Researcher: The target is the Retrotransposon Copia-like N-terminal domain-containing protein from Escallonia rubra: MVTVASSPSSTSCGTNFLPNNENHFPSIKLTRTNYLYWRTQLMPFLHDHSLFGYLDGSIPSPPTELPLEEGQTQPKPNPEFKLWQEKDQILMSLLISSLTDEVSPLLVDASTSREIWDSLSTALLSVSLYSSPKAGGSEC

The starting binder is a nanobody: QVQLQESGGGLVQPGGSLRLSCAASGDISSLLIMGWYRQSPGKQRELVATIDSDGYTSHVYSVKGRFTISRENAKNAWYLQMNSLKPEDTGVYYCHAVDLGLRQSWGQGTQVTVSS

This is the structural model for those sequences.
């Protein structure tokens, strides 16, 4: 008779016991077999630092240049893009540092954190590999 | 916020080796990520390798098996051992760090040139 009274009723995914809240980057490393667990462990950190929007597209890249003003023939660089890019670079470093060597080949030519995130999602939900992609077969 | 300084770049023939060093102004055991980036002529800066506070390393595919990142906490430094160098590895190499407050620091860059 030791259960029930200690848990709040409004839990979202709730278990009775989570590890103590530590707002540090998780030490888990992504393998070909633990994608859902790895993603679940990263989510609190990403939300606590307001970084998930870079990955799901809700904080999209600003235009690289400002709109032309009247009388101008050349656009100016957009300083908001530079600020966005600095945050995106930190997030890219965090994601890449969390990968094992077995999954790092999936990141050929990724240039943003969202490209990294999407490549991992696509590849690791299809772990039986792109080795037999059907001609026109997969539904969106 | 640490300050970073690279050394060890230079000119080398294809197939040769270089070792880059990054010296930090403070205790690297408190950094979240230490790494190396490079920028080839006409290209964007790209990640090469990382090492975290537990010593776990990650390398991009194009350098896997040829480059090895390592660190020495006692010297507040990390390194990039580059073997079997190719002309494609030519570029400016930057050391990089992210601290626990998610602030990043960059070195000034060191030139690596691989040519016959």
């Amino acid at each position: 008779m030791v259960t029930v009274a200690s848990s709040p009723s409004s839990t979202s995914c709730g278990t009775n016991f989570l590890p103590n809240n530590e707002n540090h980057f998780p030490s888990i490393k992504l393998t070909r077999t633990n994608y859902l667990y790895w993603r679940t462990q990263l989510m609190p950190f990403l939300h606590d630092h307001s970084l998930f929007g870079y990955l799901d597209g809700s904080i999209p890249s600003p235009p690289t240049e400002l709109p032309l003003e009247e009388g101008q023939t050349q656009p100016k660089p957009n300083p908001e893009f530079k600020l966005w890019q600095e945050k995106d670079q930190i997030l890219m470093s965090l994601l890449i540092s969390s990968l094992t060597d077995e999954v790092s080949p999936l990141l050929v030519d990724a240039s943003t954190s969202r490209e990294i995130w999407d490549s991992l999602s696509t590849a690791l939900l299809s772990v039986s590999l792109y080795s037999s992609p059907k001609a026109g077969g997969s539904e969106c | 916020q640490v300050q970073l300084q690279e050394s060890g770049g230079g000119l080398v023939q294809p197939g040769g080796s270089l070792r880059l060093s990054c010296a930090a102004s403070g205790d690297i055991s408190s950094l979240l990520i230490m790494g190396w980036y490079r920028q080839s002529p006409g290209k964007q800066r790209e990640l090469v390798a990382t090492i975290d506070s537990d010593g776990y390393t990650s390398h991009v595919y194009s350098v896997k098996g040829r480059f090895t990142i390592s660190r020495e906490n006692a010297k507040n430094a990390w390194y990039l051992q580059m073997n079997s160098l190719k002309p494609e590895d030519t570029g400016v190499y930057y050391c990089h760090a992210v601290d626990l407050g998610l602030r990043q620091s960059w070195g000034q860059g060191t030139q690596v040139t691989v040519s016959s």

Where do they meet?

Modeller: On a largely helical patch of the target, around I90, S93, L94, I96 and S97, flanked by loops carrying F25, K29 and L99. All three CDRs take part, as do binder framework residues such as Y37 and L47. Numbering is sequential along each chain and follows no antibody scheme. Every structure and effect on binding here is computed rather than measured.

Researcher: Does L32A with V98Y weaken or strengthen binding?

Modeller: It greatly weakens predicted binding. Binder L32 originally rests against target F25 and L94, and binder V98 against target I90. The variant has no reliable pose. Alanine may leave a gap, or tyrosine may crowd the helix. The starting design remains the reference, the best so far, on which each variant is built.

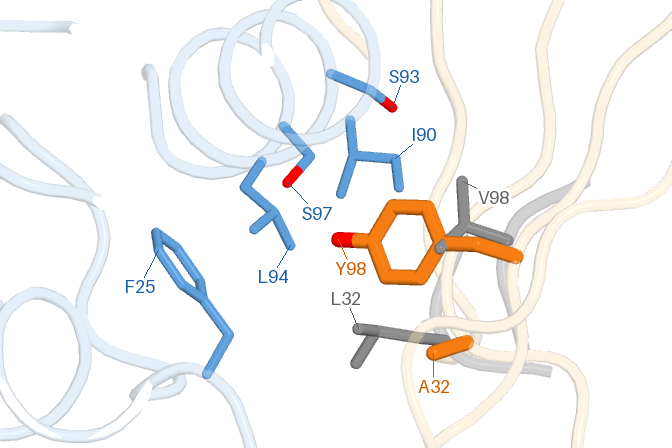
L32A and V98Y near target F25, I90 and L94, with old side chains gray, new ones orange and target residues blue. Only one of the repeated predictions is pictured each time, with dashes for its possible hydrogen bonds; the text goes by what most predictions agree on, which may be fewer bonds.

Researcher: What is the impact of Y56Q on binding strength?

Modeller: Predicted strength decreases. Binder Y56 lies against target K29 and hydrogen-bonds to the target's L99 backbone. Glutamine keeps the packing but loses the bond. The pose also shifts, and binder L32 leaves target F25.

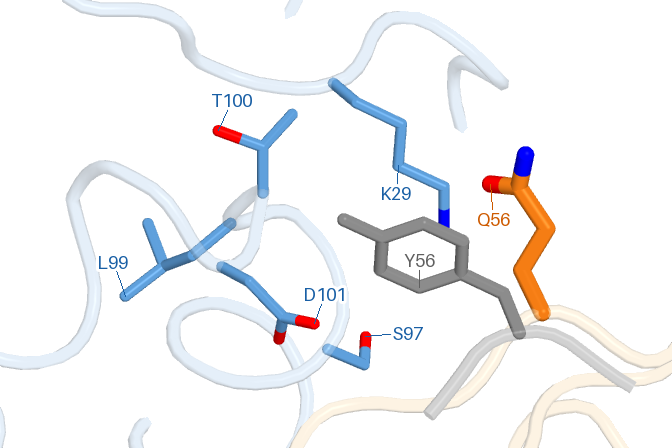
Y56Q with target K29 and L99.

Researcher: Does the variant with D52Y, H96S and Q104W lose affinity?

Modeller: Yes, a large loss is predicted. In the reference, binder D52 forms a salt bridge with target K29, binder H96 grazes target S93, and binder Q104 meets target I90. Two bulky aromatics may be hard to fit, but no dependable pose emerges to show the cause.

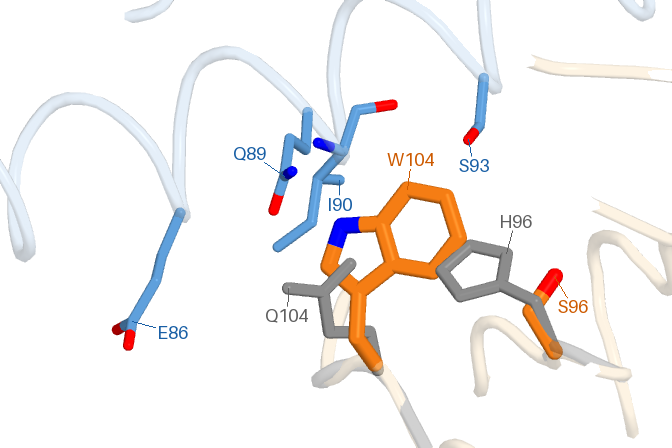
Q104W and H96S, laid onto the reference pose, near target Q89, I90 and S93.

Researcher: Consider D52P. Does it raise, lower or preserve binding?

Modeller: It lowers predicted binding. Proline gives up the salt bridge and only brushes target K29 and S97. In the shifted pose, binder L102 gains target L94, but binder S58 loses its hydrogen bond to the target's I96 backbone.

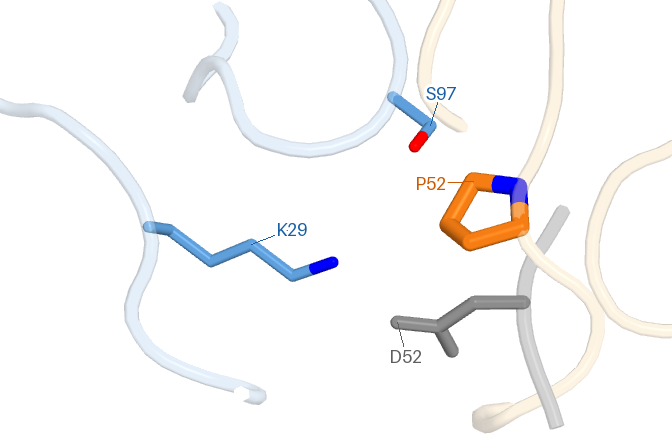
D52P beside target K29 and S97.

Researcher: Does S58G weaken or strengthen binding?

Modeller: It sharply weakens modelled binding, leaving the placement uncertain. Glycine has no hydroxyl to offer the target's I96 backbone, and its flexibility may also loosen CDR2.

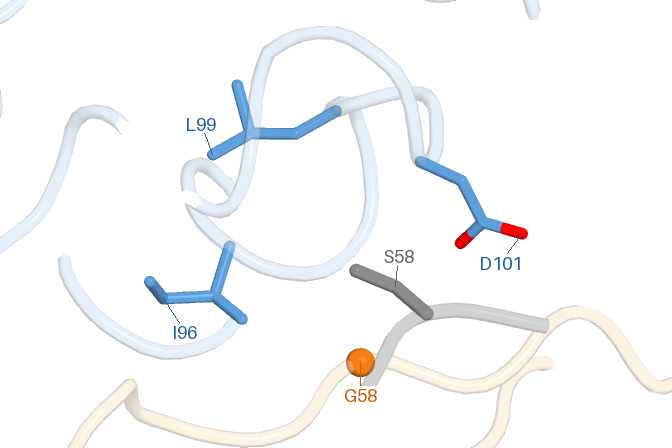
S58G with target I96, L99 and D101.

Researcher: How does Y56E affect binding strength?

Modeller: Computed strength decreases. Glutamate still lies against target K29, but despite their opposite charges no salt bridge appears. As with glutamine, the bond to the target's L99 backbone goes.

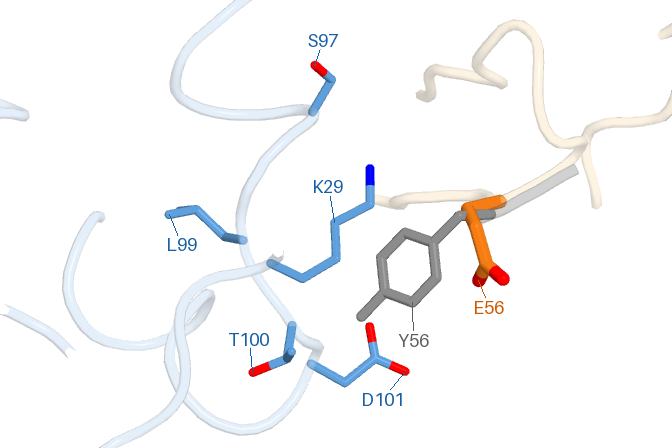
Y56E near target K29, L99 and D101.

Researcher: Does L32N with Y56T cost affinity?

Modeller: No, predicted affinity is about the same, and the reference stays. Binder N32 lets go of target F25 and L94, while binder T56 keeps only target K29. However, binder Y61, L100 and L102 gain packing against target V108, H24 and L94, respectively, which may compensate.

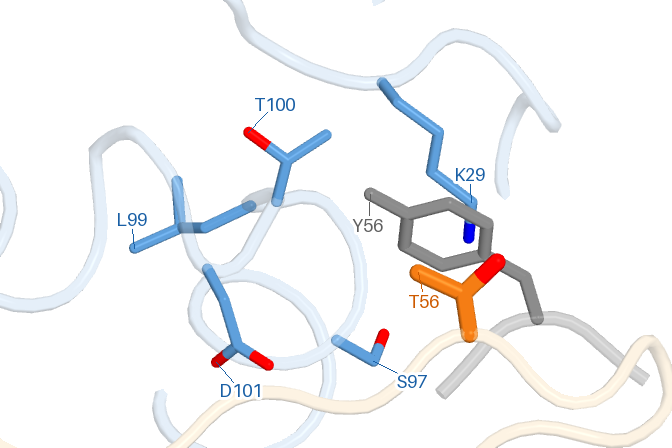
Y56T near target K29 and L99.

Researcher: Consider T50S with L102F. Is binding raised, lowered or preserved?

Modeller: It is predicted to fall steeply. In the reference, binder T50 skims target S97, and binder L102 sits against target F45 and H49. Phenylalanine might seem suited to those aromatic neighbours, but without a trustworthy pose the contacts do not explain the result.

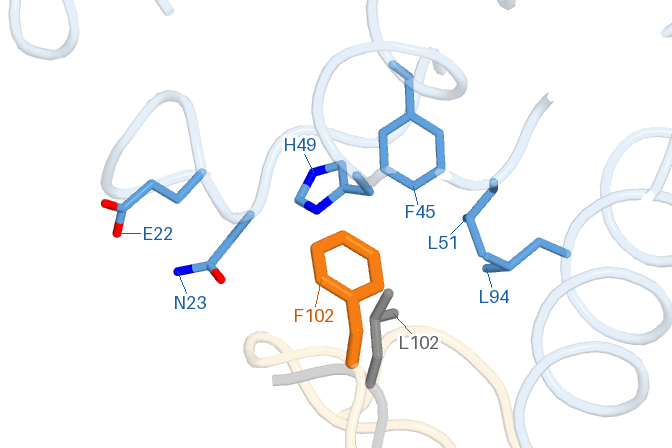
L102F with target F45, H49 and L94.

Researcher: Do H59L and Q104E together weaken or strengthen binding?

Modeller: They weaken it greatly in the prediction, with no settled pose. Binder H59 originally makes only glancing contact with target S104, and binder Q104 leans on target I90. The new glutamate may be repelled by nearby target E86, though its effect is not isolated.

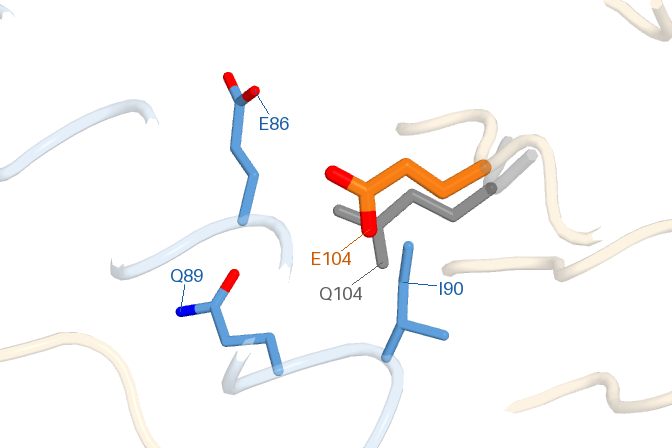
Q104E near target E86, Q89 and I90.

Researcher: What is the impact of D52R with L102Y?

Modeller: Predicted binding strength increases, making this the reference. Binder R52 lies against target F25 and S97 and hydrogen-bonds to the latter. It brings a like charge near target K29, but binder D54 takes over the salt bridge. Binder Y102 keeps target F45 and H49, adds F25 and L94, and bonds to the F25 backbone. Both longer side chains combine packing with hydrogen bonding, which plausibly outweighs the packing that binder L32 loses. Neither can be credited alone.

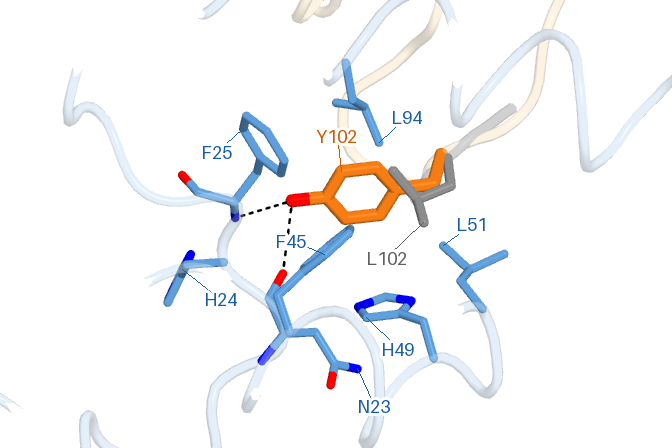
L102Y among target F25, F45, H49 and L94.

Researcher: Does a variant with R52W, S58R and Y102F lose affinity?

Modeller: Yes, expected affinity drops heavily, and no convincing pose remains. All three replaced residues make hydrogen bonds: binder R52 to target S97, binder S58 to the target's I96 and L99 backbone, and binder Y102 to its F25 backbone. Disrupting any of these could contribute.

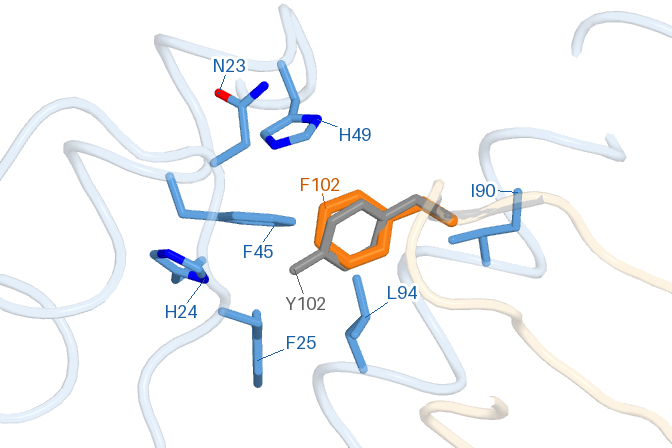
Y102F, laid onto the reference pose, near target F25, F45 and H49.

Researcher: Consider Q104S. Does it raise, lower or preserve binding?

Modeller: It raises predicted binding and is carried forward. Serine gives up glutamine's hydrogen bond to target Q89 but stays against target I90. A smaller residue may fit more easily beside this helix, although these contact changes alone do not explain the gain.

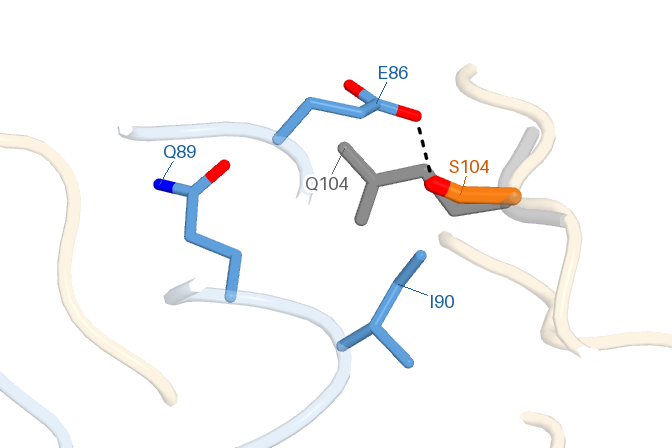
Q104S beside target E86, Q89 and I90.

Researcher: Do L31I, L32F and T57A weaken or strengthen binding?

Modeller: They strengthen modelled binding, and all three join the reference. Binder L32 by now hardly reaches target L94, whereas the larger F32 ring settles against target F25 and L94. Binder L47 also gains target M92. Binder positions 31 and 57 make no persistent contact before or after, so F32 is a plausible contributor, but it is not isolated.

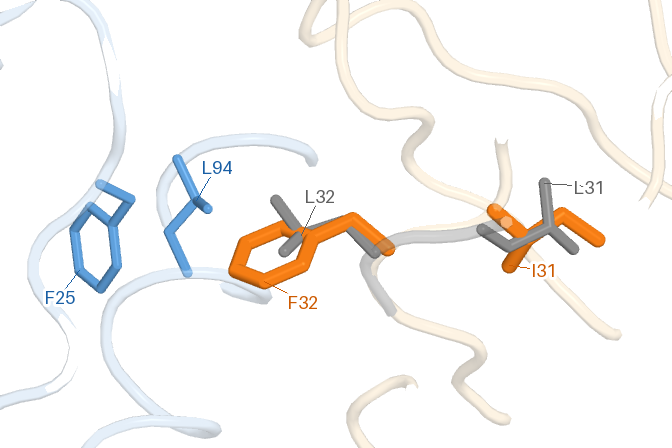
L32F and L31I with target F25 and L94.

Researcher: What does S104E do to binding strength?

Modeller: Predicted strength decreases sharply. In the current reference, binder S104 hydrogen-bonds to target E86. Glutamate still meets target I90 but presses a negative charge against E86, suggesting repulsion. Binder Y37 also loses its packing with target Q89, and binder R52 a hydrogen bond to target S97.

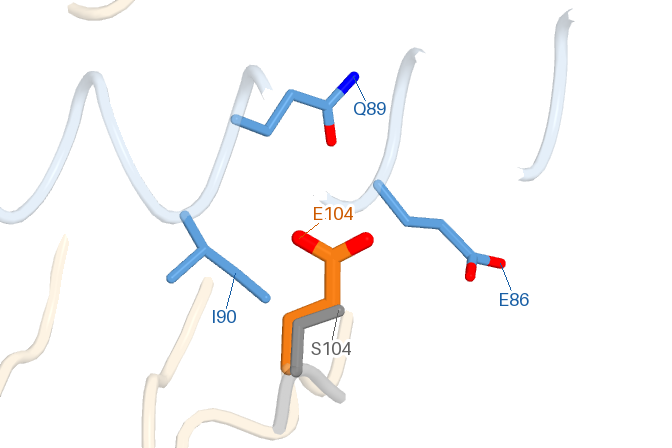
S104E with target E86, Q89 and I90.

Researcher: Does combining S58N, Y102K and S104T cost affinity?

Modeller: Yes, the computed loss is large. Binder N58 retains serine's contacts. Binder K102 keeps only target H49 from tyrosine's largely aromatic surroundings and approaches the like-charged target K87. Binder T104 keeps target I90 but loses the bond to E86. Binder T50, R52 and H96 lose contacts too. Lysine seems the likeliest cause, but the mutations come together.

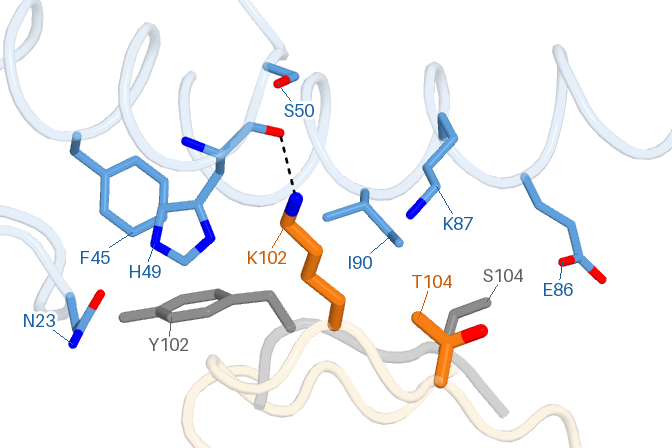
Y102K and S104T near target H49, E86, K87 and I90.

Researcher: Consider S104G. Is binding raised, lowered or preserved?

Modeller: Predicted binding is roughly preserved, and the reference keeps serine. Glycine loses the bond to target E86 and scarcely reaches target I90, while binder H96 trades its bond to target S93 for packing against I90. Small size may therefore matter more here than the hydroxyl.

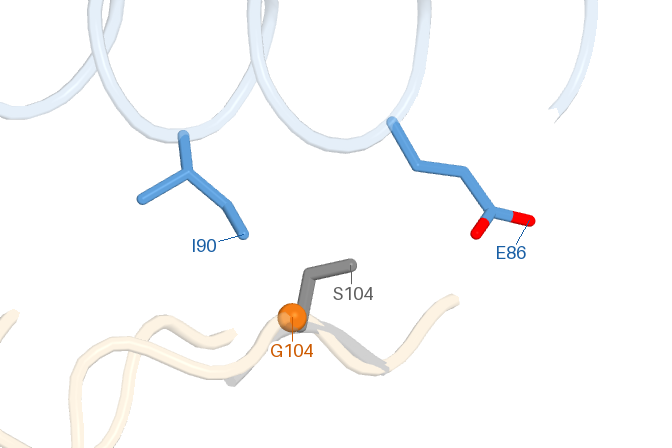
S104G beside target E86 and I90.

Researcher: On this reference, does S58G weaken or strengthen binding?

Modeller: It again greatly weakens predicted binding. The bonds to the target's I96 and L99 backbone disappear, and binder T50 and R52 lose contacts as well. Binder Y56 gains a bond to the target's T100 backbone, apparently too little to compensate. Serine probably helps seat the whole of CDR2.

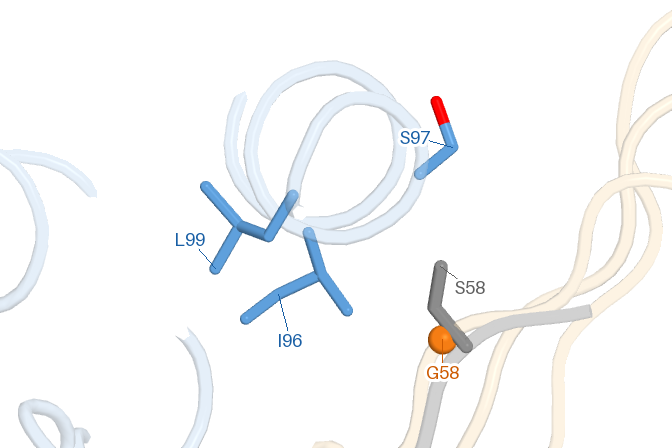
S58G with target I96, S97 and L99.

Researcher: Does the variant with I33L and V98M lose affinity?

Modeller: Yes, a large drop is expected. Binder residue 33 moves from target L94 to S93 and S97, while binder M98 keeps target I90 and adds L94. The framework gains contacts with target Q89 and S93, but binder F32 leaves target F25, binder L47 leaves target M92, and binder Y37 loses its bond to S93. Both mutations remain hydrophobic, so altered shape may be disturbing the fit.

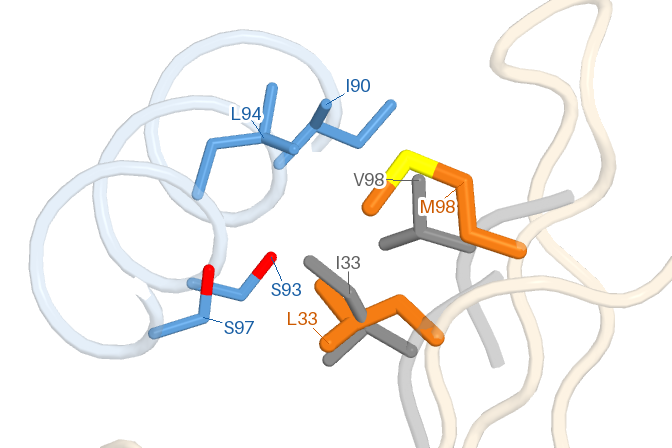
I33L and V98M near target I90, S93, L94 and S97.

Researcher: Which design is best overall?

Modeller: The one carrying L31I, L32F, D52R, T57A, L102Y and Q104S. Its interface is confidently modelled, and its predicted binding is far better than at the start: QVQLQESGGGLVQPGGSLRLSCAASGDISSIFIMGWYRQSPGKQRELVATIRSDGYASHVYSVKGRFTISRENAKNAWYLQMNSLKPEDTGVYYCHAVDLGYRSSWGQGTQVTVSS

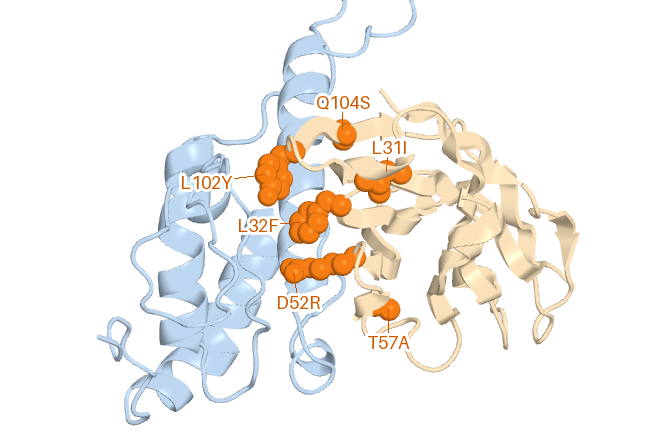
The final complex, with the target pale blue, the binder pale orange and side chains that differ from the start as orange spheres.

Researcher: What does this target want from a binder?

Modeller: The predictions favor aromatic packing around target F25, F45, H49 and L94, supplied between them by binder F32 and Y102, along with hydrogen bonds to exposed target backbone. In CDR2 they favor R52 reaching target S97, Y56 reaching target L99, and a small hydrogen-bonding residue at 58 beside target I96. The support for F32, R52 and Y102 comes from combined mutations.

Along the target helix, they favor keeping binder I33 and V98, backed by framework Y37 and L47, with a small, uncharged residue at 104. The clearest things to avoid in the binder are glycine at 58, glutamate at 104, proline at 52, and glutamine or glutamate at 56. Lysine at 102 and reshaping 33 and 98 together also look unfavorable.